# Supplementary Note: Side-Chain Substitutions in a Helical Minibinder Against a Bacterial Pleckstrin Homology Domain

Target, a Pleckstrin homology domain-containing protein from Solirubrobacterales: MSDIEVTGGDVVVRFNGRQAVMALARQVSVPLTSVRSVDVVADGWDLDLGLRVGGTGIPHRLAFGRFRPRGGGRTFAALYAGSPALVIDTEGGDWDRLAITLDDPDAAAAKIRRAAGLA

Starting minibinder, 79 residues: DELRERMERYYELVARLPEEEAEELYRRAQAFVAEGRRRGMSAEEIYREAERRFDGLFAFFVFAVLVEYALEEAEERAQ

Predicted starting complex, target first:
Amino acid sequence: MSDIEVTGGDVVVRFNGRQAVMALARQVSVPLTSVRSVDVVADGWDLDLGLRVGGTGIPHRLAFGRFRPRGGGRTFAALYAGSPALVIDTEGGDWDRLAITLDDPDAAAAKIRRAAGLA
Amino acid sequence: DELRERMERYYELVARLPEEEAEELYRRAQAFVAEGRRRGMSAEEIYREAERRFDGLFAFFVFAVLVEYALEEAEERAQ
Repeated sequence: MSDIEVTGGDVVVRFNGRQAVMALARQVSVPLTSVRSVDVVADGWDLDLGLRVGGTGIPHRLAFGRFRPRGGGRTFAALYAGSPALVIDTEGGDWDRLAITLDDPDAAAAKIRRAAGLA
Repeated sequence: DELRERMERYYELVARLPEEEAEELYRRAQAFVAEGRRRGMSAEEIYREAERRFDGLFAFFVFAVLVEYALEEAEERAQ
């Protein structure tokens, strides 16, 4: 699973070697001040990712990398199908959305909301 | 095409690798790319050396690391 932290004023997702190759990135981050909402979805595979523009997608199994949803915007995804995912929506940065499968997405969401001053 | 299909097969293989093996390959590829860059080699030169000296799976990890560098650099310039 991916590792997510709040450090140095950023929300940072770090990838292990397999994930980094699939995502074509060692990590992805957004400024904490750019975070507008943090949600947990029951199955990250239900998200509308749209066009994959860089990374790996295996239908019904996983999606890692850079995506362009049909509704617009830039999404970085690191998703395993059939598992809950953390969804972070942002404004003003390189990404409009991060979508990450985690072991305990509720705990991560609570931590990020507190750090970002979201109630 | 044949190149796209080959890359898809490698991505599927990577998705199924034991985690420890993938970590080892990734670490080795990072070191290989870092060394080539210190020597002033282009991305193409680094990849061709990996392909010549090693098996296709390692060369694929080197390719992925090179793409990581390129994408990160392009994103930094866009800021």

## The site and the starting interface

All structures, and every effect on binding reported here, were computed with a structure prediction model; nothing was measured.

The modelled site combined a target helix (G17, R18, A20, V21, M22), the loop after it (L24, A25, R26) and nearby strand residues (R52, T56, I58, L62, R66). It was therefore a greasy patch, centred on V21 and L24, ringed by arginines. The binder covered it with helices 1, 2 and 4. On helix 1, Y11 packed on T56 and V14 on R18 and V21. On helix 2, E19 hydrogen-bonded to N16, A22 packed on R18, and Y26 lay over G17, A20, V21 and R26. On helix 4, F61 and A64 met V21, V67 and E68 reached L24, and E75 paired with R66.

Each variant below was built on the running best, which at first was the starting design.

## The helix 1–helix 2 loop and the V21 patch

The first variant carried P18D, in the loop between helices 1 and 2. P18 was near the target's R18 but made little contact with it. The substitution brought no predicted change to speak of, and the running best stayed as it was. D18 found no steady partner either, which fits a position at the margin of the interface.

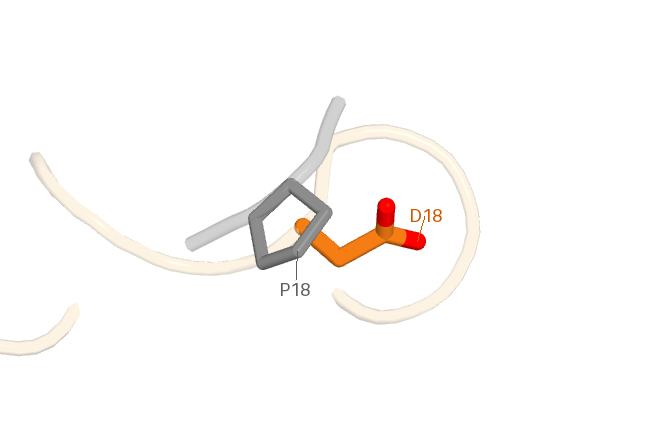
P18D in the binder's loop, with the old side chain in gray and the new one in orange; no target residue is close enough to be drawn. Each close-up shows one of several predicted models, with close polar atoms joined by dashes; the description keeps to bonds found in a majority of the models.

The next variant combined V14R, Y26F and E68Y. V14 packed on the target's R18 and V21, Y26 covered G17, A20, V21 and R26, and E68 lay against L24 and A25. The result was a large predicted loss, and none of the three was kept. No reliable placement was predicted, so there were no new contacts to read. An arginine at position 14 would put positive charge near the target's R18, a plausible handicap, but the three effects cannot be separated.

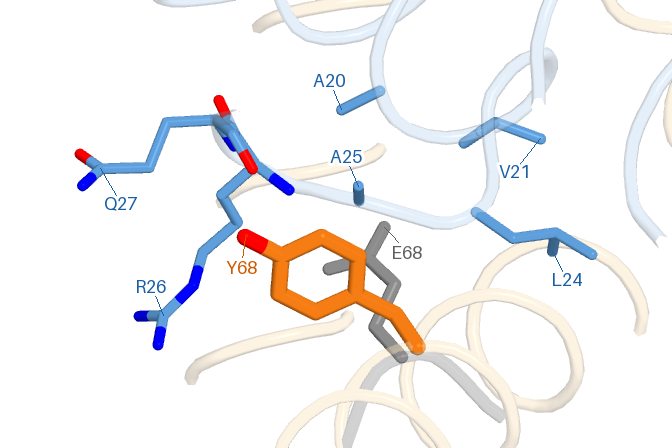
E68Y, with the variant laid onto the earlier design's pose, near target residues A20, V21, L24, A25, R26 and Q27.

F61E changed a single helix 4 residue, a phenylalanine packed on the target's V21. It too produced a large predicted loss and was set aside, again without a dependable pose. The likely reason is polarity: a charged glutamate is a poor match for the hydrophobic V21.

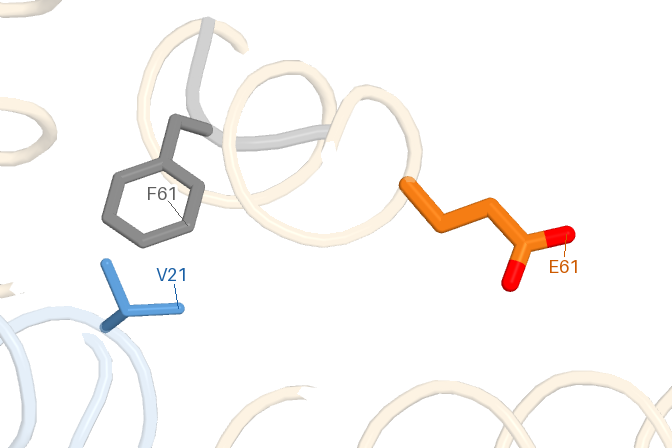
F61E, with the variant laid onto the earlier design's pose, near target residue V21.

## Helix 1 beside the target's strands

Y11F removed one hydroxyl group from helix 1, where Y11 packed on the target's T56. This gave a plain predicted gain, and F11 was carried into the running best. F11 packed on M22, L24, G55 and T56, a wider and mostly nonpolar set. Losing a polar group probably suited those surroundings. Nearby, E12 came to pack on I58, while some helix 4 contacts with L24 were lost.

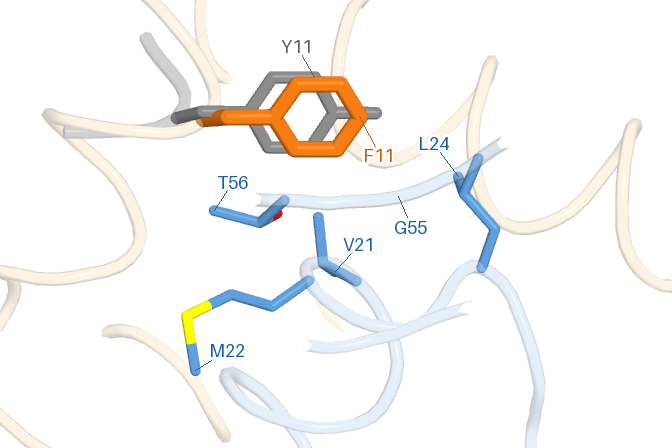
Y11F on helix 1, near target residues V21, M22, L24, G55 and T56.

Another variant joined A15G, E19K and E68D. A15 sat close to the target's R18, M22, I58 and L62 without firm packing; E19 hydrogen-bonded to N16 and formed a salt bridge with R18; E68 packed on A25 and R26. A large predicted loss followed, and the running best was unchanged. The model settled on no trustworthy pose. Lysine at position 19 would place like charge near R18, which may have contributed, but this variant does not isolate it.

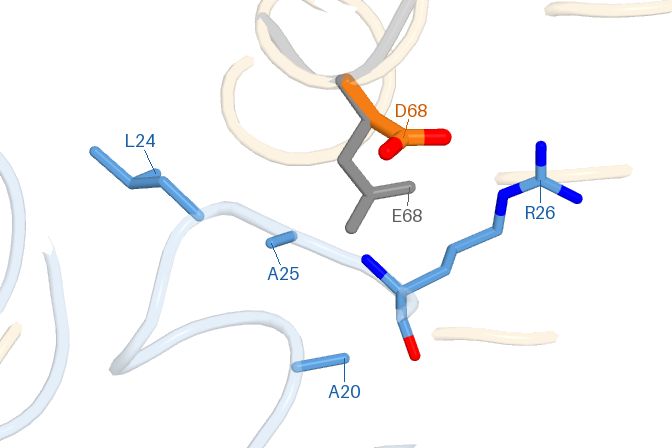
E68D, with the variant laid onto the earlier design's pose, near target residues A20, L24, A25 and R26.

## The charged edge: D94 and R26

E75R reversed a charge near the end of helix 4. In the starting model E75 had paired with the target's R66, but in the running best it lay close to D94, a residue of the same charge. The substitution gave a large predicted gain and was kept. R75 formed a salt bridge with D94, so replacing repulsion with attraction is the probable cause. It came even though the binder's E72 lost its salt bridge with the target's R26.

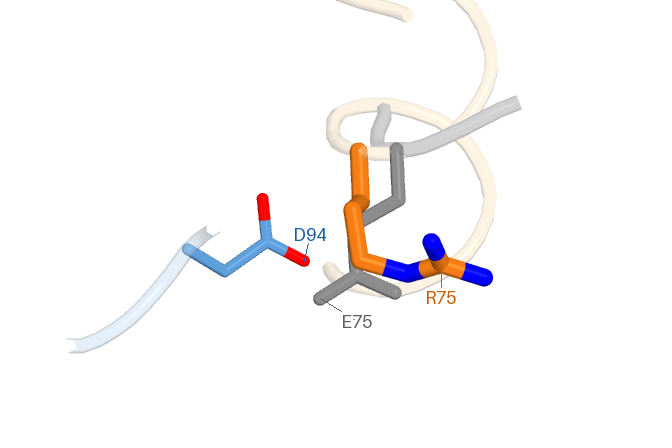
E75R on helix 4, near target residue D94.

Q30R was made on helix 2, where Q30 sat near the target's R26 with only slight contact. The prediction hardly moved, and Q30 was retained. R30 did pack on R26, but two positive charges now lay close together; any benefit of the added contact may have been offset by that.

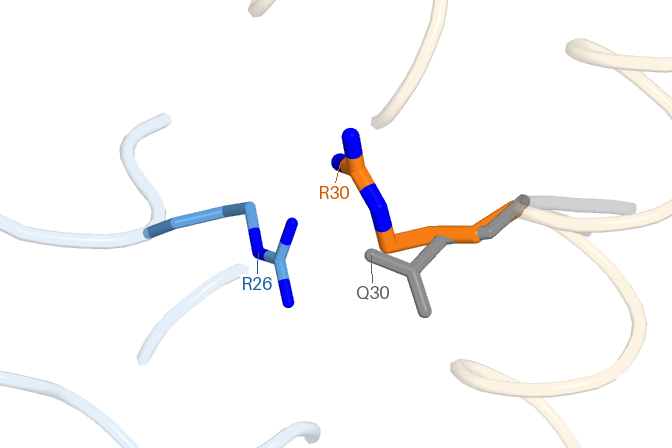
Q30R on helix 2, near target residue R26.

## Helix 1 over V21, M22 and T56

V14W enlarged the helix 1 valine that packed on the target's R18 and V21. The variant showed a large predicted loss and was dropped, with no confident placement of the complex. Tryptophan is much bulkier than valine, and the space beside R18 and V21 probably could not take it.

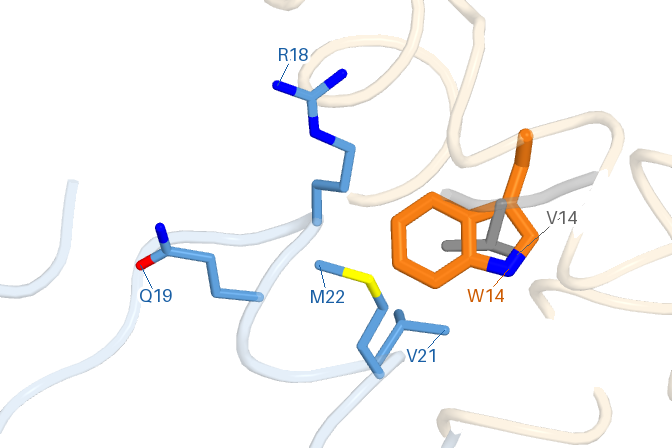
V14W on helix 1, near target residues R18, Q19, V21 and M22.

F11L replaced the phenylalanine that packed on the target's M22, L24, G55 and T56. A large predicted loss resulted, and F11 stayed. L11 packed on V21 and T56 but no longer on M22, L24 or G55. Leucine is also nonpolar, so the missing ingredient was probably the size and flat shape of the aromatic ring.

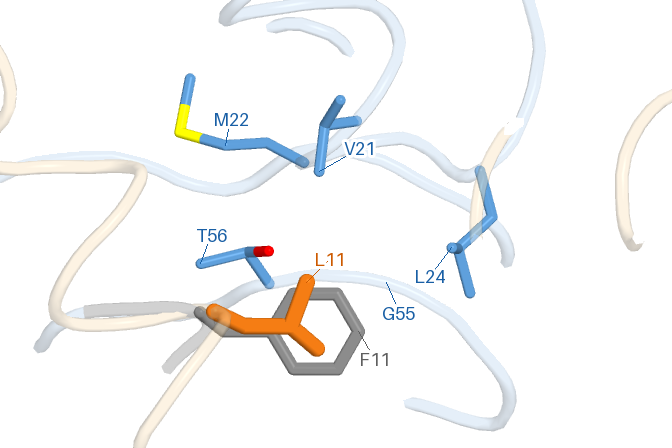
F11L on helix 1, near target residues V21, M22, L24, G55 and T56.

A triple variant carried E12R, E24R and Y69E. E12 packed on the target's I58, whereas E24 on helix 2 and Y69 on helix 4 had no steady target contact. Together they brought a plain predicted gain, and all three entered the running best. R12 still packed on I58, and residues 24 and 69 still touched nothing steadily. Elsewhere, E68 gained packing on L24 and R75 on D94. These contacts do not show which substitution helped, or why.

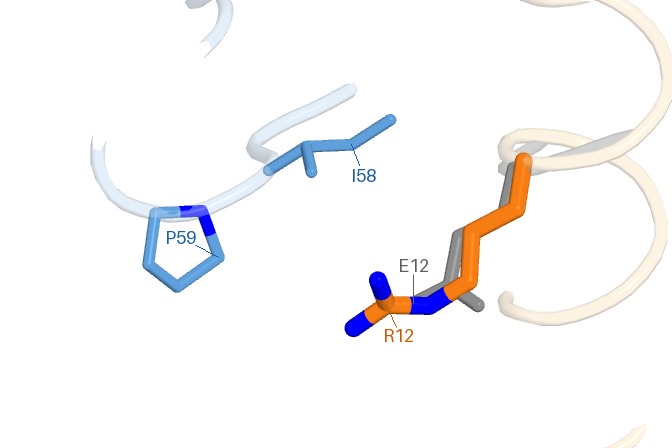
E12R on helix 1, near target residues I58 and P59.

F11L was also tested in this new background, where F11 had the same four target neighbours. The outcome was a plain predicted loss, and F11 remained. L11 once more packed only on V21 and T56, consistent with a leucine too small to fill the space of the ring.

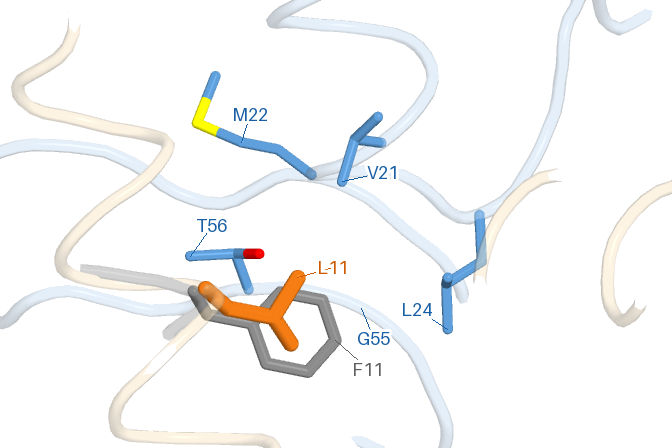
F11L in the updated background, near target residues V21, M22, L24, G55 and T56.

F11Y restored the starting residue at the same position, again in place of a phenylalanine touching M22, L24, G55 and T56. It caused a large predicted loss and was not kept. Y11 held G55 and T56 but gave up M22 and L24. The ring was still there, so the added hydroxyl, a polar group beside nonpolar neighbours, is the likelier problem.

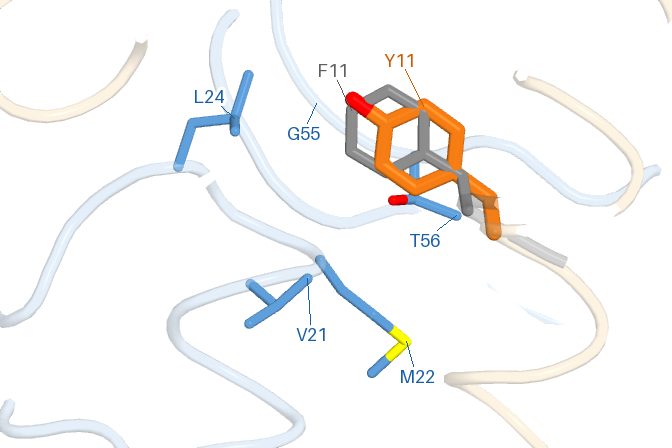
F11Y on helix 1, near target residues V21, M22, L24, G55 and T56.

## Helices 2 and 4 around A20 and L24

Y26W altered the helix 2 tyrosine packed on the target's G17, A20 and V21. The prediction was a large loss, and Y26 was retained. Yet W26 kept all three contacts and added R26, F11 gained V21, and E23 gained a salt bridge with R26. The contacts therefore do not explain the drop; strain from the larger side chain is only a possibility.

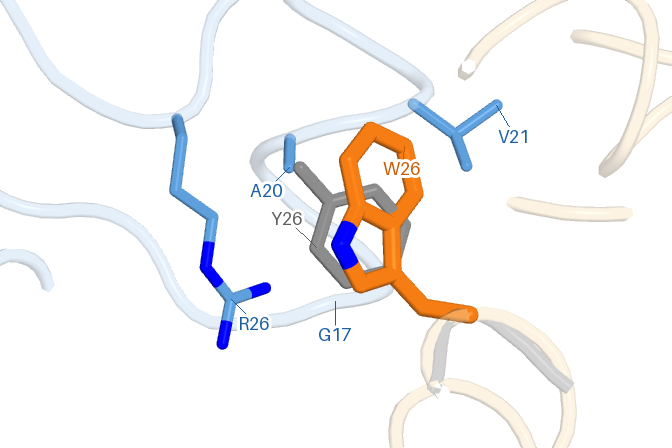
Y26W on helix 2, near target residues G17, A20, V21 and R26.

L71F enlarged a helix 4 leucine that lay near the target's L24 and R66 without packing firmly. Predicted binding was essentially level, so L71 stayed. F71 did pack on R66, but this extra contact at the rim apparently counted for little.

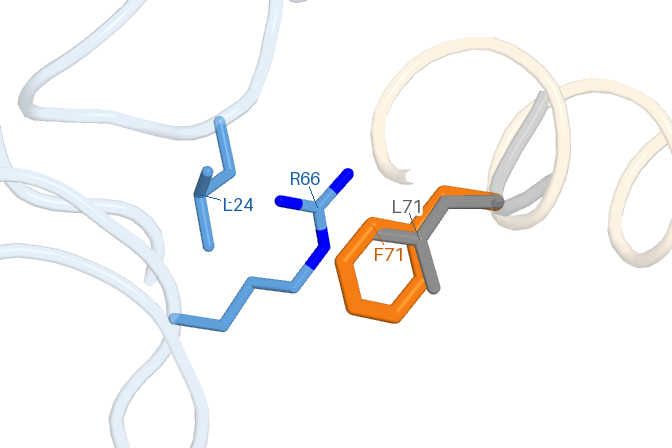
L71F on helix 4, near target residues L24 and R66.

E19D, Y26A and E68N were combined in one variant. E19 packed on and paired with the target's R18, Y26 covered G17, A20 and V21, and E68 packed on L24 and A25. A plain predicted loss followed, and none was adopted. D19 kept the salt bridge, and N68 gained hydrogen bonds to the backbone of A20 and A25. A26, however, touched only G17, and R75 no longer packed on D94. The lost tyrosine surface is a reasonable suspect, though not one this variant can single out.

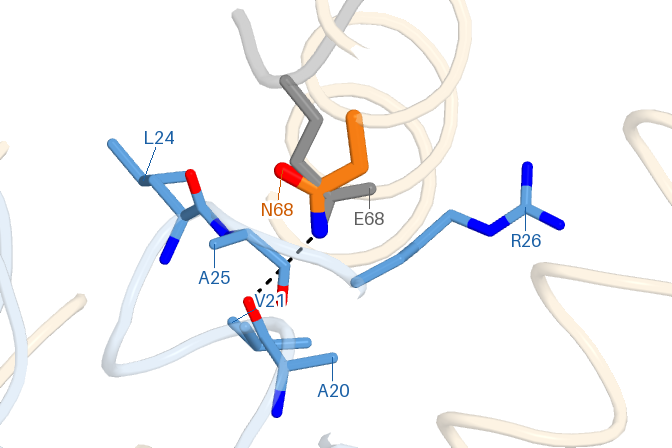
E68N on helix 4, near target residues A20, V21, L24, A25 and R26.

The variant with Q30E, A64G and V67L also spanned two helices. Q30 lay near the target's R26, A64 packed on V21, and V67 packed on L24. Taken together, the substitutions gave a large predicted loss and were discarded. E30 formed a salt bridge with R26 and L67 stayed on L24, but G64 lost its packing on V21. That loss may have mattered, since glycine has no side chain to offer, but the blame cannot be assigned.

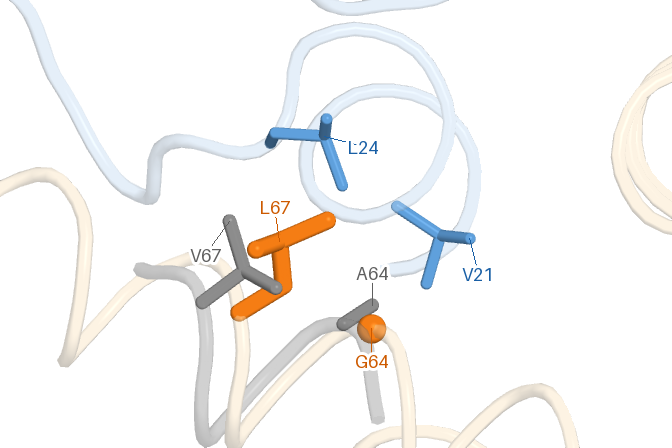
A64G and V67L on helix 4, near target residues V21 and L24.

## Small residues and charge around R18

A22Y put a large aromatic residue where a helix 2 alanine packed on the target's R18. It led to a large predicted loss, and A22 was kept. The whole modelled pose shifted: Y22 packed on R66, F11 lost M22 and G55, and R12 lost I58. Tyrosine was probably too big for this close approach between binder and target.

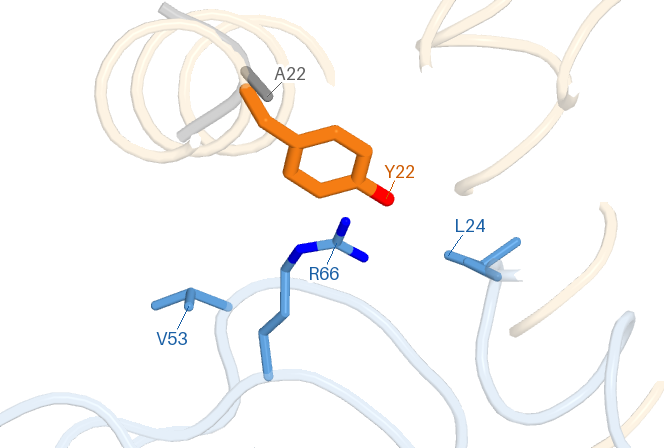
A22Y on helix 2, with the old binder laid onto the new pose, near target residues L24, V53 and R66.

A15W made a similar jump in size on helix 1, where A15 sat lightly beside the target's R18, M22, I58 and L62. Here too there was a large predicted loss, and A15 remained. W15 packed on M22, L62 and Y80, but F11 lost L24 and G55, and E8 lost its salt bridge with R52. The bulk seems to have cost its neighbours more than it gained.

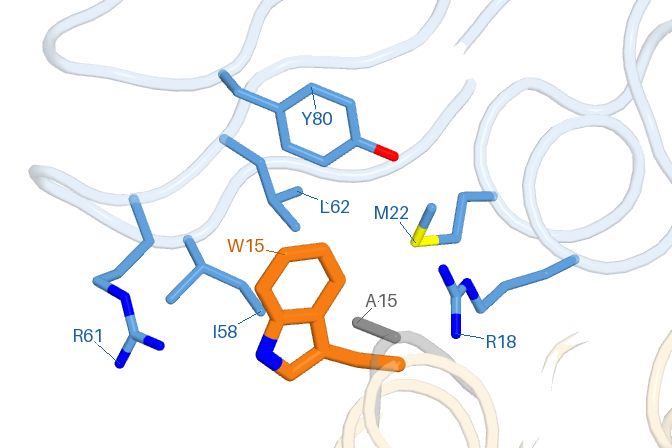
A15W on helix 1, near target residues R18, M22, I58, R61, L62 and Y80.

E19K reversed the charge of the helix 2 glutamate that packed on and paired with the target's R18. A large predicted loss came with it, the running best was unchanged, and no firm pose emerged. Lysine and arginine are both positive, so repulsion in place of a salt bridge is the likely cause.

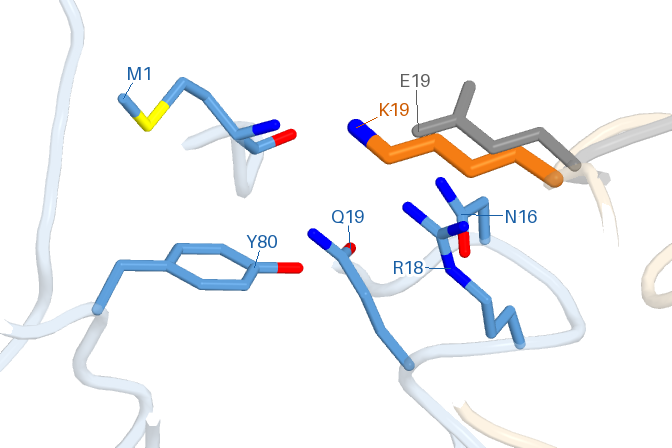
E19K on helix 2, with the variant laid onto the earlier design's pose, near target residues M1, N16, R18, Q19 and Y80.

## The resulting interface and what the site wants

The overall best was the design carrying Y11F, E12R, E24R, Y69E and E75R, with a large predicted gain over the start: DELRERMERYFRLVARLPEEEAERLYRRAQAFVAEGRRRGMSAEEIYREAERRFDGLFAFFVFAVLVEEALEEARERAQ

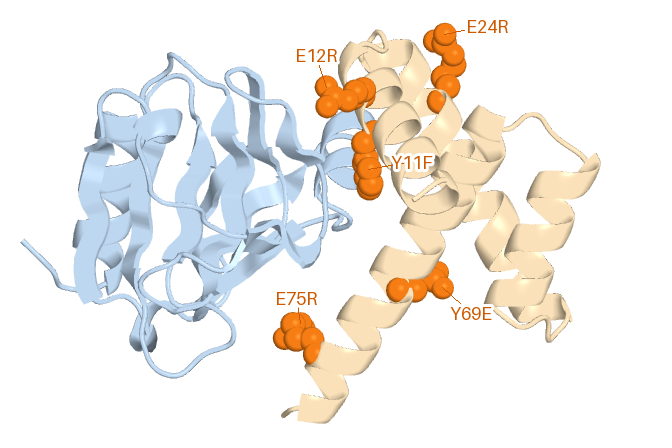
The whole final complex, with the target in pale blue, the binder in pale orange, and the side chains that differ from the start as orange spheres.

The predictions favor a binder with a nonpolar centre and charges matched to the rim. Position 11 carried much of the interface and wanted phenylalanine: tyrosine and leucine both scored as losses against it. Position 61 favored a hydrophobic residue over glutamate on V21. Beside R18 and V21, the model preferred compact side chains, with valine at 14 and alanine at 15 and 22; tryptophan or tyrosine there went with large predicted losses. Tyrosine at 26 was better than tryptophan, for reasons the contacts leave open, while phenylalanine and alanine were tried only alongside other substitutions.

At the rim, position 19 called for a negative charge facing R18, and position 75 for a positive one facing D94. Like charges at these two places are best avoided. Keeping E68, A64 and V67 is the cautious choice, since variants changing them fell, but always in combination. Positions 18, 30 and 71 appeared tolerant of the single changes tried, and the shared gain from E12R, E24R and Y69E cannot be divided among them. Whether any of these designs truly binds remains unknown.